Minibinder design against a Lactobacillales helix-turn-helix regulator

The target was a helix-turn-helix transcriptional regulator from Lactobacillales, possibly a single domain of the full protein.

Target sequence: MKSVYSENIGKIMYQKGMTQESLAKQSGLTRQTVNKVLGLGRKNIEDMSLETAISISRALDYNFPDLFSRNFDPNKASIYKEDNYLIIFTGNVKRIIKGKKQKLLSTSPGIQESTISDILNENITNPKISSLVSIANSIEKDLSILFTRGGHEDDI

Starting binder sequence: MSLIEEYEEQIRNMRRELRALRREARRARGDGERLEEINREMEHDRNMIVVVTKNKEVQKEREAQ

The two are predicted to dock like this:
Amino acid sequence: MKSVYSENIGKIMYQKGMTQESLAKQSGLTRQTVNKVLGLGRKNIEDMSLETAISISRALDYNFPDLFSRNFDPNKASIYKEDNYLIIFTGNVKRIIKGKKQKLLSTSPGIQESTISDILNENITNPKISSLVSIANSIEKDLSILFTRGGHEDDI
Amino acid sequence: MSLIEEYEEQIRNMRRELRALRREARRARGDGERLEEINREMEHDRNMIVVVTKNKEVQKEREAQ
């Protein structure tokens, strides 16, 4: 099971002729962490934190939201822009639900309501990407949109 | 396990996964959403086989010196 993000990083590495070792060095990560991001470890389970994903995006100089796009093209993507992507995400989610009960989010498989609340209130400052995927799925939005300023406006 | 052996195992695992994905694609005939997902996973495995193979060859050259 591989994520859209992992697939897009793989496309970049393929195109640029990069290795896991060079990506790890550029990102300040271990080779083992890079292997997990790419689904090359013992289990193909996405287990990456938000900060790990941001570090790779910054090192490769790609716009962070674009790496979550199903339409990602490494030849057309924008360069990395430094921003607070957790605050952008939580702001978009809160506006999309517009005070609707967090109960809509608690029906998402694999994540507890207390964890959702902690993420949305920024009590967890480095959540797992899988948690953000679960929240995104519950409101039927792509992460690429939720990491983009103004992303709440595209569907409501 | 040596670094070369690690890369060889990664390649074997991805080839095994590709065979499994091809079988799943045959079973998912008519499910366009599932087939799209399978095709993306297969493309990733193909790309990563190339990436890891290059890493293996570079390491072999280092060890031959």

None of these binders was made or tested, and all structures and binding effects are computed predictions.

In step 1, His44Phe was introduced into the binder's second helix and was predicted to impair binding. His44 had rested against target Lys2 and Glu7 and hydrogen-bonded to the backbone of target Leu38. Phenylalanine added contact with target Gly10 but could not form that bond. Elsewhere, binder Met48 lost touch with target Leu38, while binder Asn13 gained a backbone hydrogen bond to target Gly41. The larger ring may have fitted this spot less well, and the mutation was dropped.

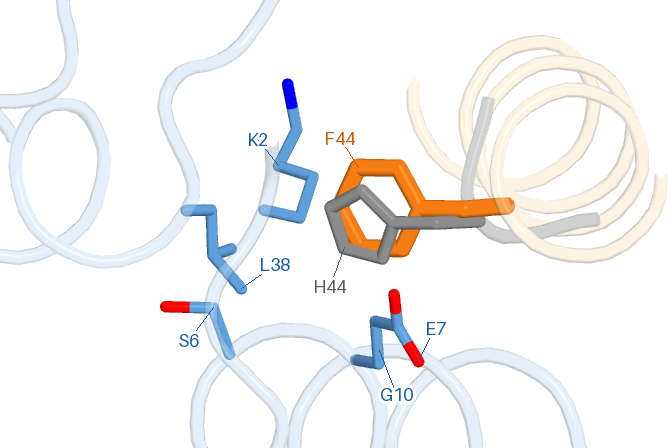
His44Phe is shown with target Lys2, Ser6, Glu7, Gly10 and Leu38, with the old side chain in gray, the new one in orange and target residues in blue. The close-ups each come from a single predicted structure, whose polar contacts are dashed; the description keeps to bonds found in a majority of the models.

In step 2, Glu43Thr, also in the second helix, rendered the binder neither more nor less potent in the predictions. The glutamate had only grazed target Lys11, and threonine made no lasting contact. The position seemed to contribute little, and the starting sequence remained the best design so far.

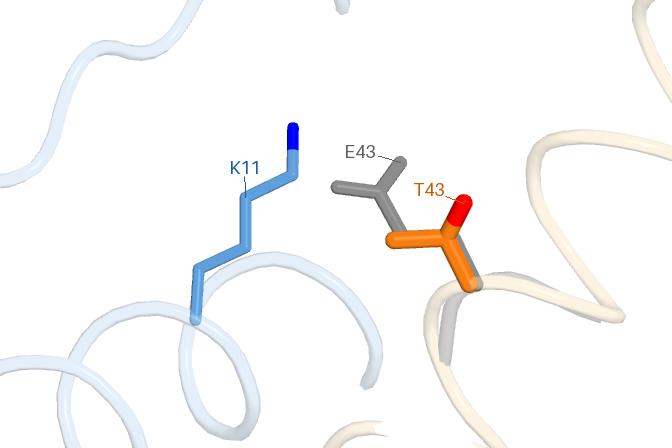
Glu43Thr is shown with target Lys11.

Step 3, Val51Leu in the second helix, was expected to weaken the complex. Valine had sat against target Met13 and Tyr14. Leucine kept Met13 but traded Tyr14 for Gly17, and binder Lys54 lost its hydrogen bond to the Gly17 backbone. New contacts from binder Glu9 to target Arg42 and from binder Met48 to target Gly10 did not compensate. The longer side chain probably matched this hydrophobic patch less closely, and valine stayed.

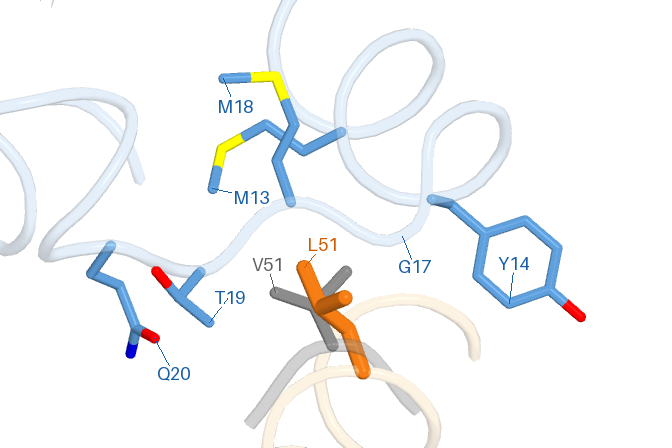
Val51Leu is shown with target Met13, Tyr14, Gly17, Met18, Thr19 and Gln20.

When introduced in step 4, Val51Tyr was predicted to impair binding severely. The binder could no longer be placed reliably on the target, so there were no new contacts to examine. A plausible reading was that the space valine filled beside target Met13 and Tyr14 was far too small for an aromatic ring. The mutation was discarded.

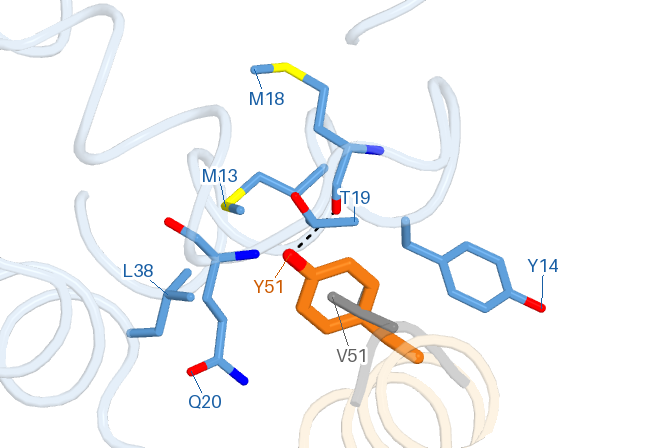
Val51Tyr is shown with target Met13, Tyr14, Met18, Thr19, Gln20 and Leu38.

In step 5, His44Tyr rendered the binder less potent in the model and was set aside. Like histidine, tyrosine lay against target Lys2 and Glu7 and hydrogen-bonded to the Leu38 backbone. However, binder Arg40 lost its salt bridge to target Glu7, and binder Met48 again lost contact with target Leu38. Keeping the hydrogen bond was therefore not enough, which suggested that ring size was the problem shared by tyrosine and phenylalanine.

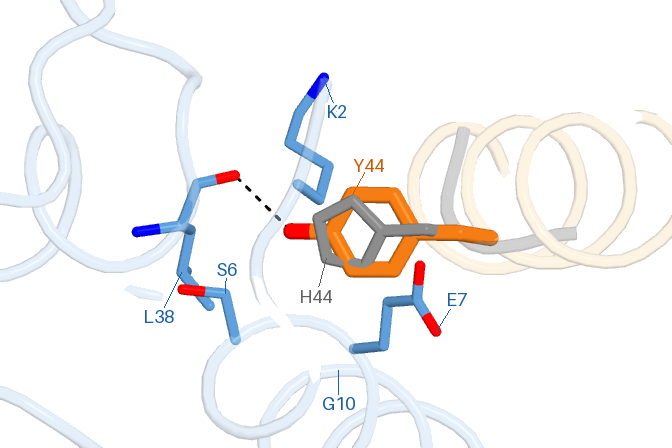
His44Tyr is shown with target Lys2, Ser6, Glu7, Gly10 and Leu38.

Step 6, Glu6Arg in the binder's first helix, was expected to weaken the complex greatly. Glu6 had formed a salt bridge with target Arg31 and a hydrogen bond with target Asn35. With arginine there, no dependable bound arrangement emerged. The charge reversal probably replaced attraction to Arg31 with repulsion, and it was not kept.

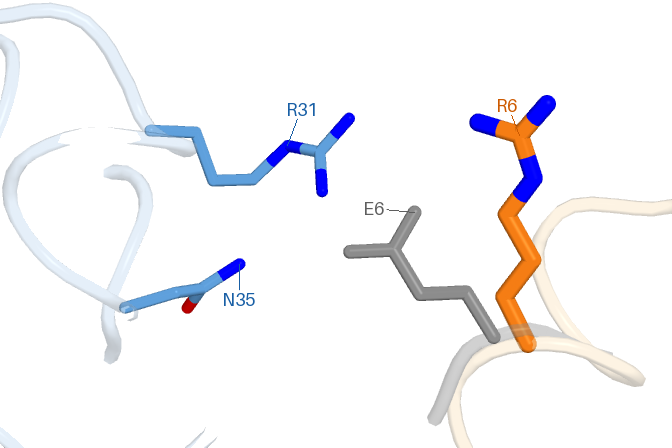
Glu6Arg is shown laid onto the earlier design's pose, with target Arg31 and Asn35.

When introduced in step 7, Asp45Tyr in the second helix had essentially no predicted effect on binding. Aspartate's salt bridge with target Lys2 gave way to a hydrogen bond and close contact between tyrosine and the same lysine. Binder Glu17 also lost its bridge to Lys2, while binder Glu41 and Met48 gained contacts with target Lys2 and Gly10, respectively. Gains and losses apparently balanced, and Asp45 was retained.

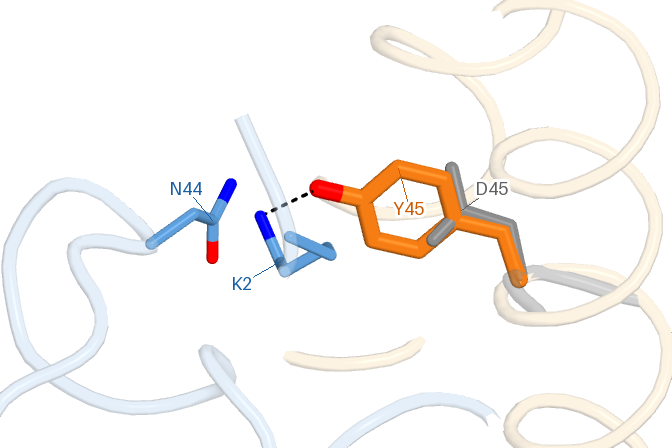
Asp45Tyr is shown with target Lys2 and Asn44.

In step 8, Glu6Lys rendered the binder far less potent by prediction and was rejected. As with arginine, the position of the binder on the target became uncertain. Lysine could not reproduce glutamate's salt bridge to target Arg31, and the similar result for both basic residues pointed to their positive charge as the cause.

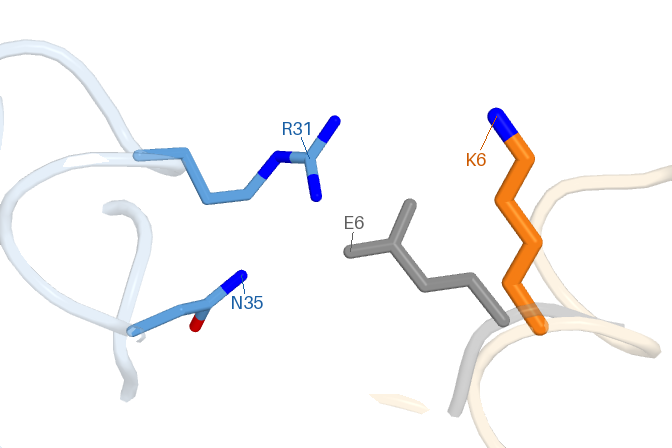
Glu6Lys is shown laid onto the earlier design's pose, with target Arg31 and Asn35.

Step 9, Glu17Val in the first helix, was expected to weaken the complex. Glutamate had formed a salt bridge with target Lys2, whereas the short, nonpolar valine found no steady partner. An acid seemed better suited to this position near the lysine, and the mutation was not carried forward.

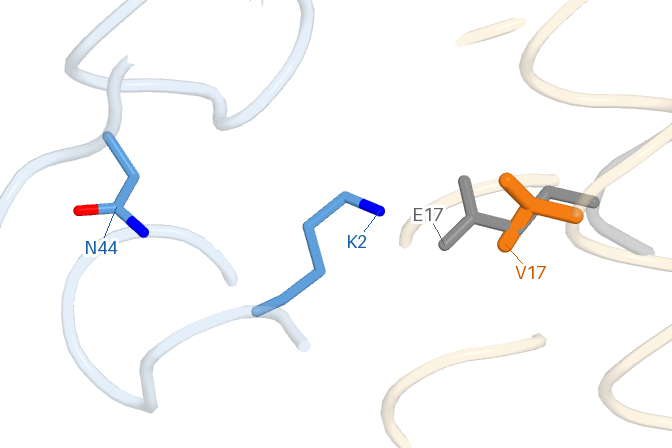
Glu17Val is shown with target Lys2 and Asn44.

When introduced in step 10, Glu6Asn was predicted to impair binding, though less than the basic residues had. Asparagine held neither of glutamate's links to target Arg31 and Asn35. This fitted the idea that removing the negative charge cost an attraction, while reversing it added repulsion too. The starting sequence was still the best design so far.

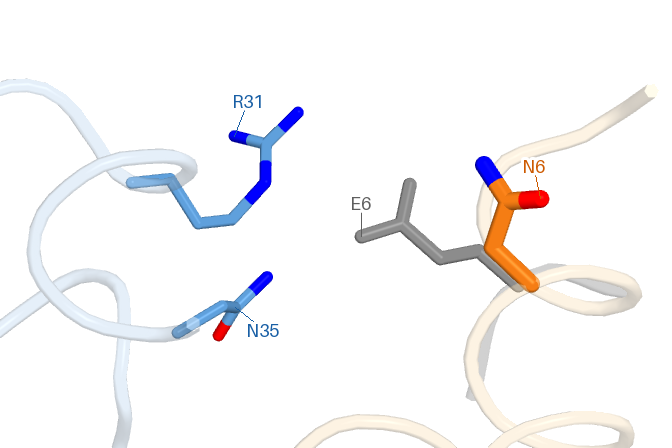
Glu6Asn is shown with target Arg31 and Asn35.

In step 11, Glu17Asp rendered the binder more potent in the predictions. Aspartate kept the salt bridge to target Lys2 with a side chain one carbon shorter. Binder Glu41 came against Lys2 and binder Met48 against target Met13, while binder Lys54 lost its hydrogen bond to the target Gly17 backbone. The shorter acid may have let the helices settle more favorably, although the contacts did not clearly explain the gain. This variant became the best design so far, and later steps built on it.

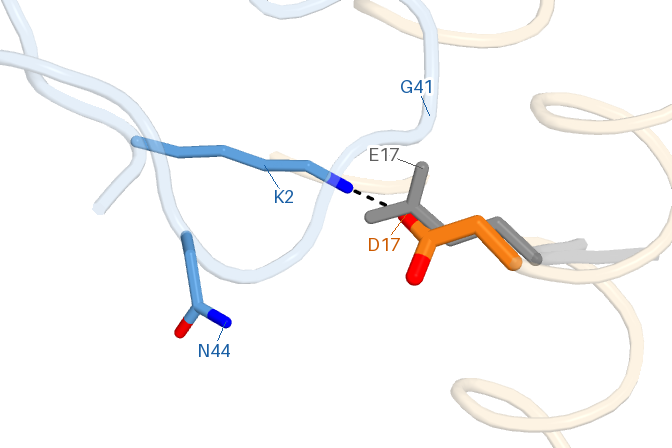
Glu17Asp is shown with target Lys2, Gly41 and Asn44.

Step 12, His44Phe on the Asp17 background, was expected to weaken the complex greatly. Histidine had touched target Glu7 and hydrogen-bonded to the Leu38 backbone. Phenylalanine spread across target Lys2, Glu7, Gly10 and Leu38 without that bond. Binder Asp17 and Asp45 both lost their salt bridges to Lys2, and binder Glu41 lost contact with it as well. The bulkier ring may have drawn the lysine away from its acidic partners. His44 stayed.

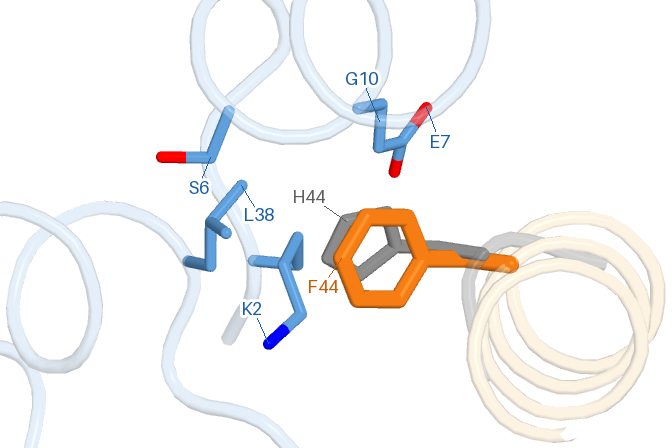
His44Phe is shown with target Lys2, Ser6, Glu7, Gly10 and Leu38.

When introduced in step 13, Glu41Leu in the second helix had no appreciable predicted effect and was not adopted. Glutamate had leaned on target Lys2, while leucine only brushed target Glu7 and Arg42. Binder Asp17 exchanged its Lys2 salt bridge for contacts with target Gly41 and Arg42, binder Asn13 moved from target Gly41 to Lys43, and binder Glu6 lost its hydrogen bond to target Asn35. This part of the interface seemed to allow several comparable arrangements.

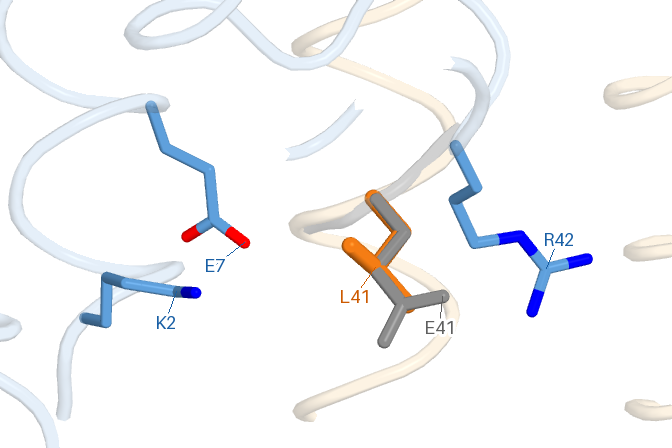
Glu41Leu is shown with target Lys2, Glu7 and Arg42.

In step 14, Val50Ala in the second helix rendered the binder less potent in the model. Alanine still reached target Tyr14, as valine had, but its single methyl group presumably covered less of the ring. Contacts from binder Glu41 to target Lys2 and from binder Met48 to target Met13 also disappeared. Val50 was kept.

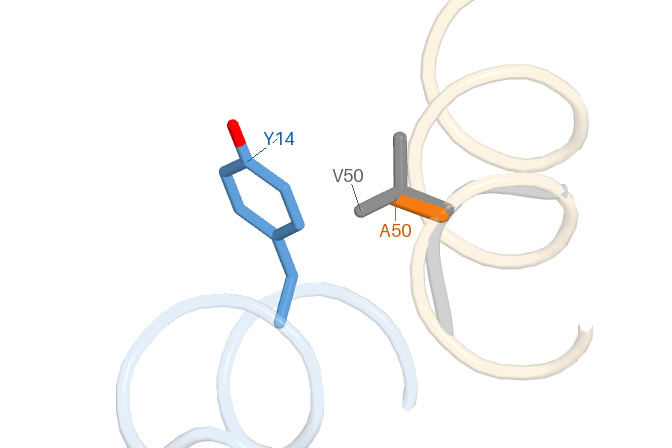
Val50Ala is shown with target Tyr14.

Step 15, Val51Ser, was expected to weaken the complex greatly and was discarded. Serine gave up valine's contacts with target Met13 and Tyr14 and only skimmed target Met18. Binder Met48 shifted from target Met13 to Gly10, and binder Glu6 and Glu41 lost their respective links to target Asn35 and Lys2. Together with the leucine and tyrosine results, this suggested a site that needed hydrophobic filling of about valine's size.

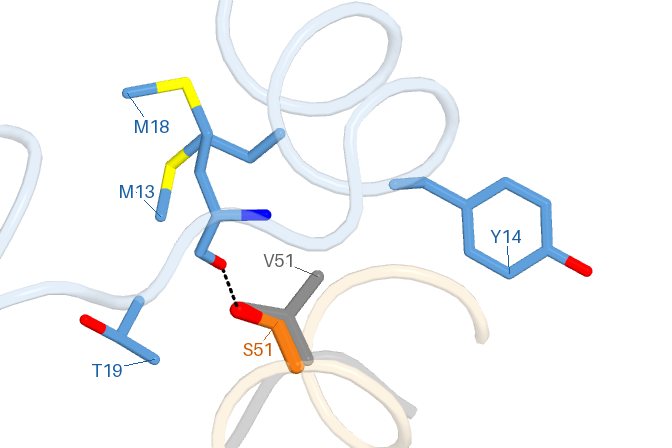
Val51Ser is shown with target Met13, Tyr14, Met18 and Thr19.

When introduced into the Asp17 design in step 16, Glu6Asn was again predicted to impair binding. Glutamate's salt bridge to target Arg31 and hydrogen bond to Asn35 were reduced to a faint contact with Arg31. Binder Met48 moved from target Met13 to Gly10, and binder Asn55 lost a hydrogen bond to target Gln20. A neutral amide appeared unable to stand in for the acid on either background, so Glu6 remained.

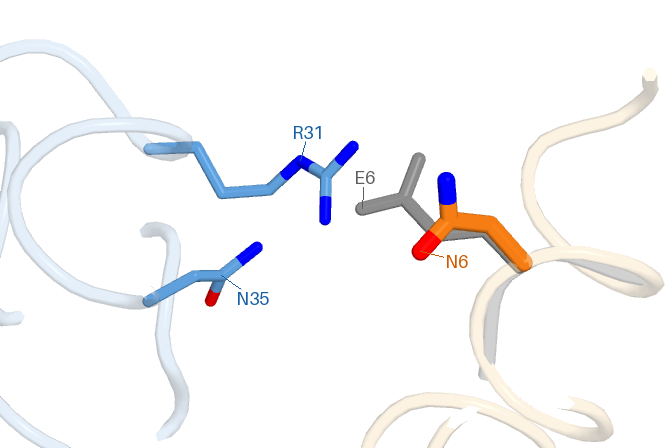
Glu6Asn is shown with target Arg31 and Asn35.

In step 17, Asn55Asp in the second helix rendered the binder more potent by prediction. Asparagine had touched target Thr19 and hydrogen-bonded to Gln20. Aspartate kept both, sat closer against Gln20 and added hydrogen bonds to the backbone of target Gln20 and Glu21. These residues begin a target helix, where exposed backbone NH groups suit a negative charge, so the aspartate probably acted as a helix cap. Binder Val51 and Lys54 gained contact with target Thr19, and Lys54 recovered its bond to the target Gly17 backbone. The links from binder Glu6, Glu41 and Met48 to target Asn35, Lys2 and Met13, respectively, were lost. The variant became the best design so far.

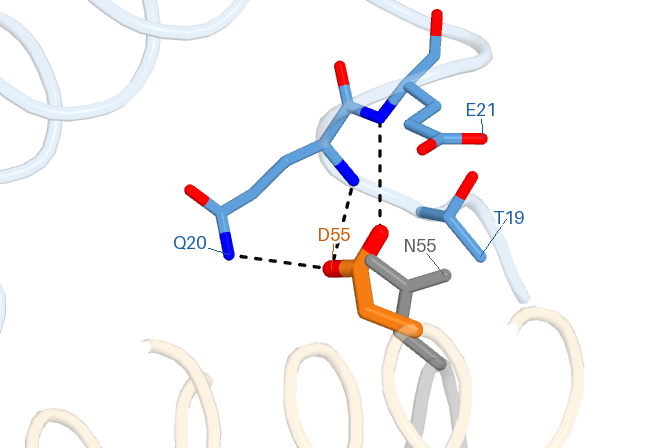
Asn55Asp is shown with target Thr19, Gln20 and Glu21.

Step 18, Arg40His in the second helix, was expected to leave the complex essentially unchanged and was not kept. Arginine had formed a salt bridge with target Glu7 but also lay near the like charge of target Arg70. Histidine lost the bridge and simply rested against Arg70, while binder Val51 lost contact with target Thr19. Relief from repulsion may have offset the lost attraction.

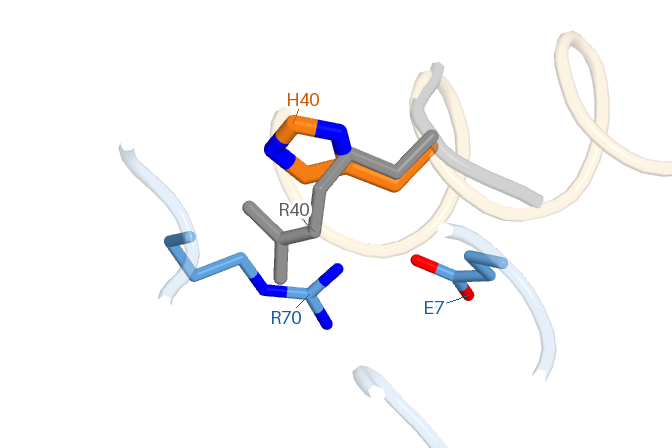
Arg40His is shown with target Glu7 and Arg70.

The best design overall was Glu17Asp+Asn55Asp. It was predicted to bind far better than the starting design, and its interface was modelled with confidence.

Final binder sequence: MSLIEEYEEQIRNMRRDLRALRREARRARGDGERLEEINREMEHDRNMIVVVTKDKEVQKEREAQ

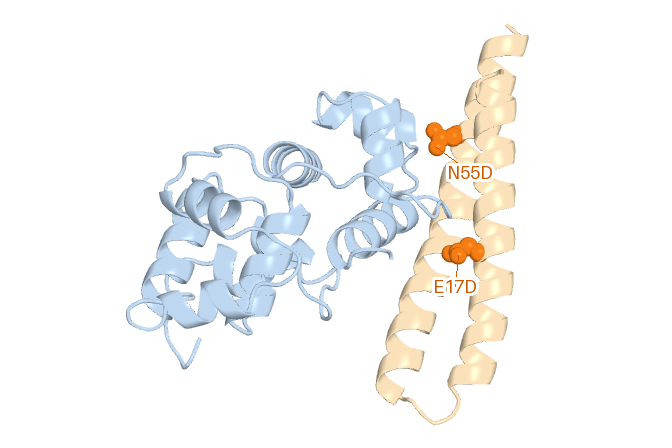
The whole final complex is shown with the target in pale blue, the binder in pale orange and the side chains that differ from the start as orange spheres.

Against this target, the predictions favored a closely fitted hydrophobic center flanked by well-placed acids. In the center, binder Val50 covered target Tyr14 and binder Val51 sat by target Met13. Alanine at 50 and larger or polar residues at 51 were disfavored. Binder position 44 preferred histidine, bonded to the target Leu38 backbone, over either larger aromatic ring. Binder Leu3, Gln10, Asn13, Met14, Asn47, Met48, Lys54 and Arg62 also contacted the target in the final model but were never varied.

Among the acids, the predictions favored glutamate at binder position 6, facing target Arg31, and aspartate at 55, facing the backbone of target Gln20 and Glu21. A neutral amide did less well at both, and a positive charge at 6 was especially damaging. Position 17 favored aspartate over glutamate, and glutamate over valine, though its salt bridge to target Lys2 did not persist in the final model. Binder positions 40, 41, 43 and 45 each tolerated the one substitution tried, with no predicted gain.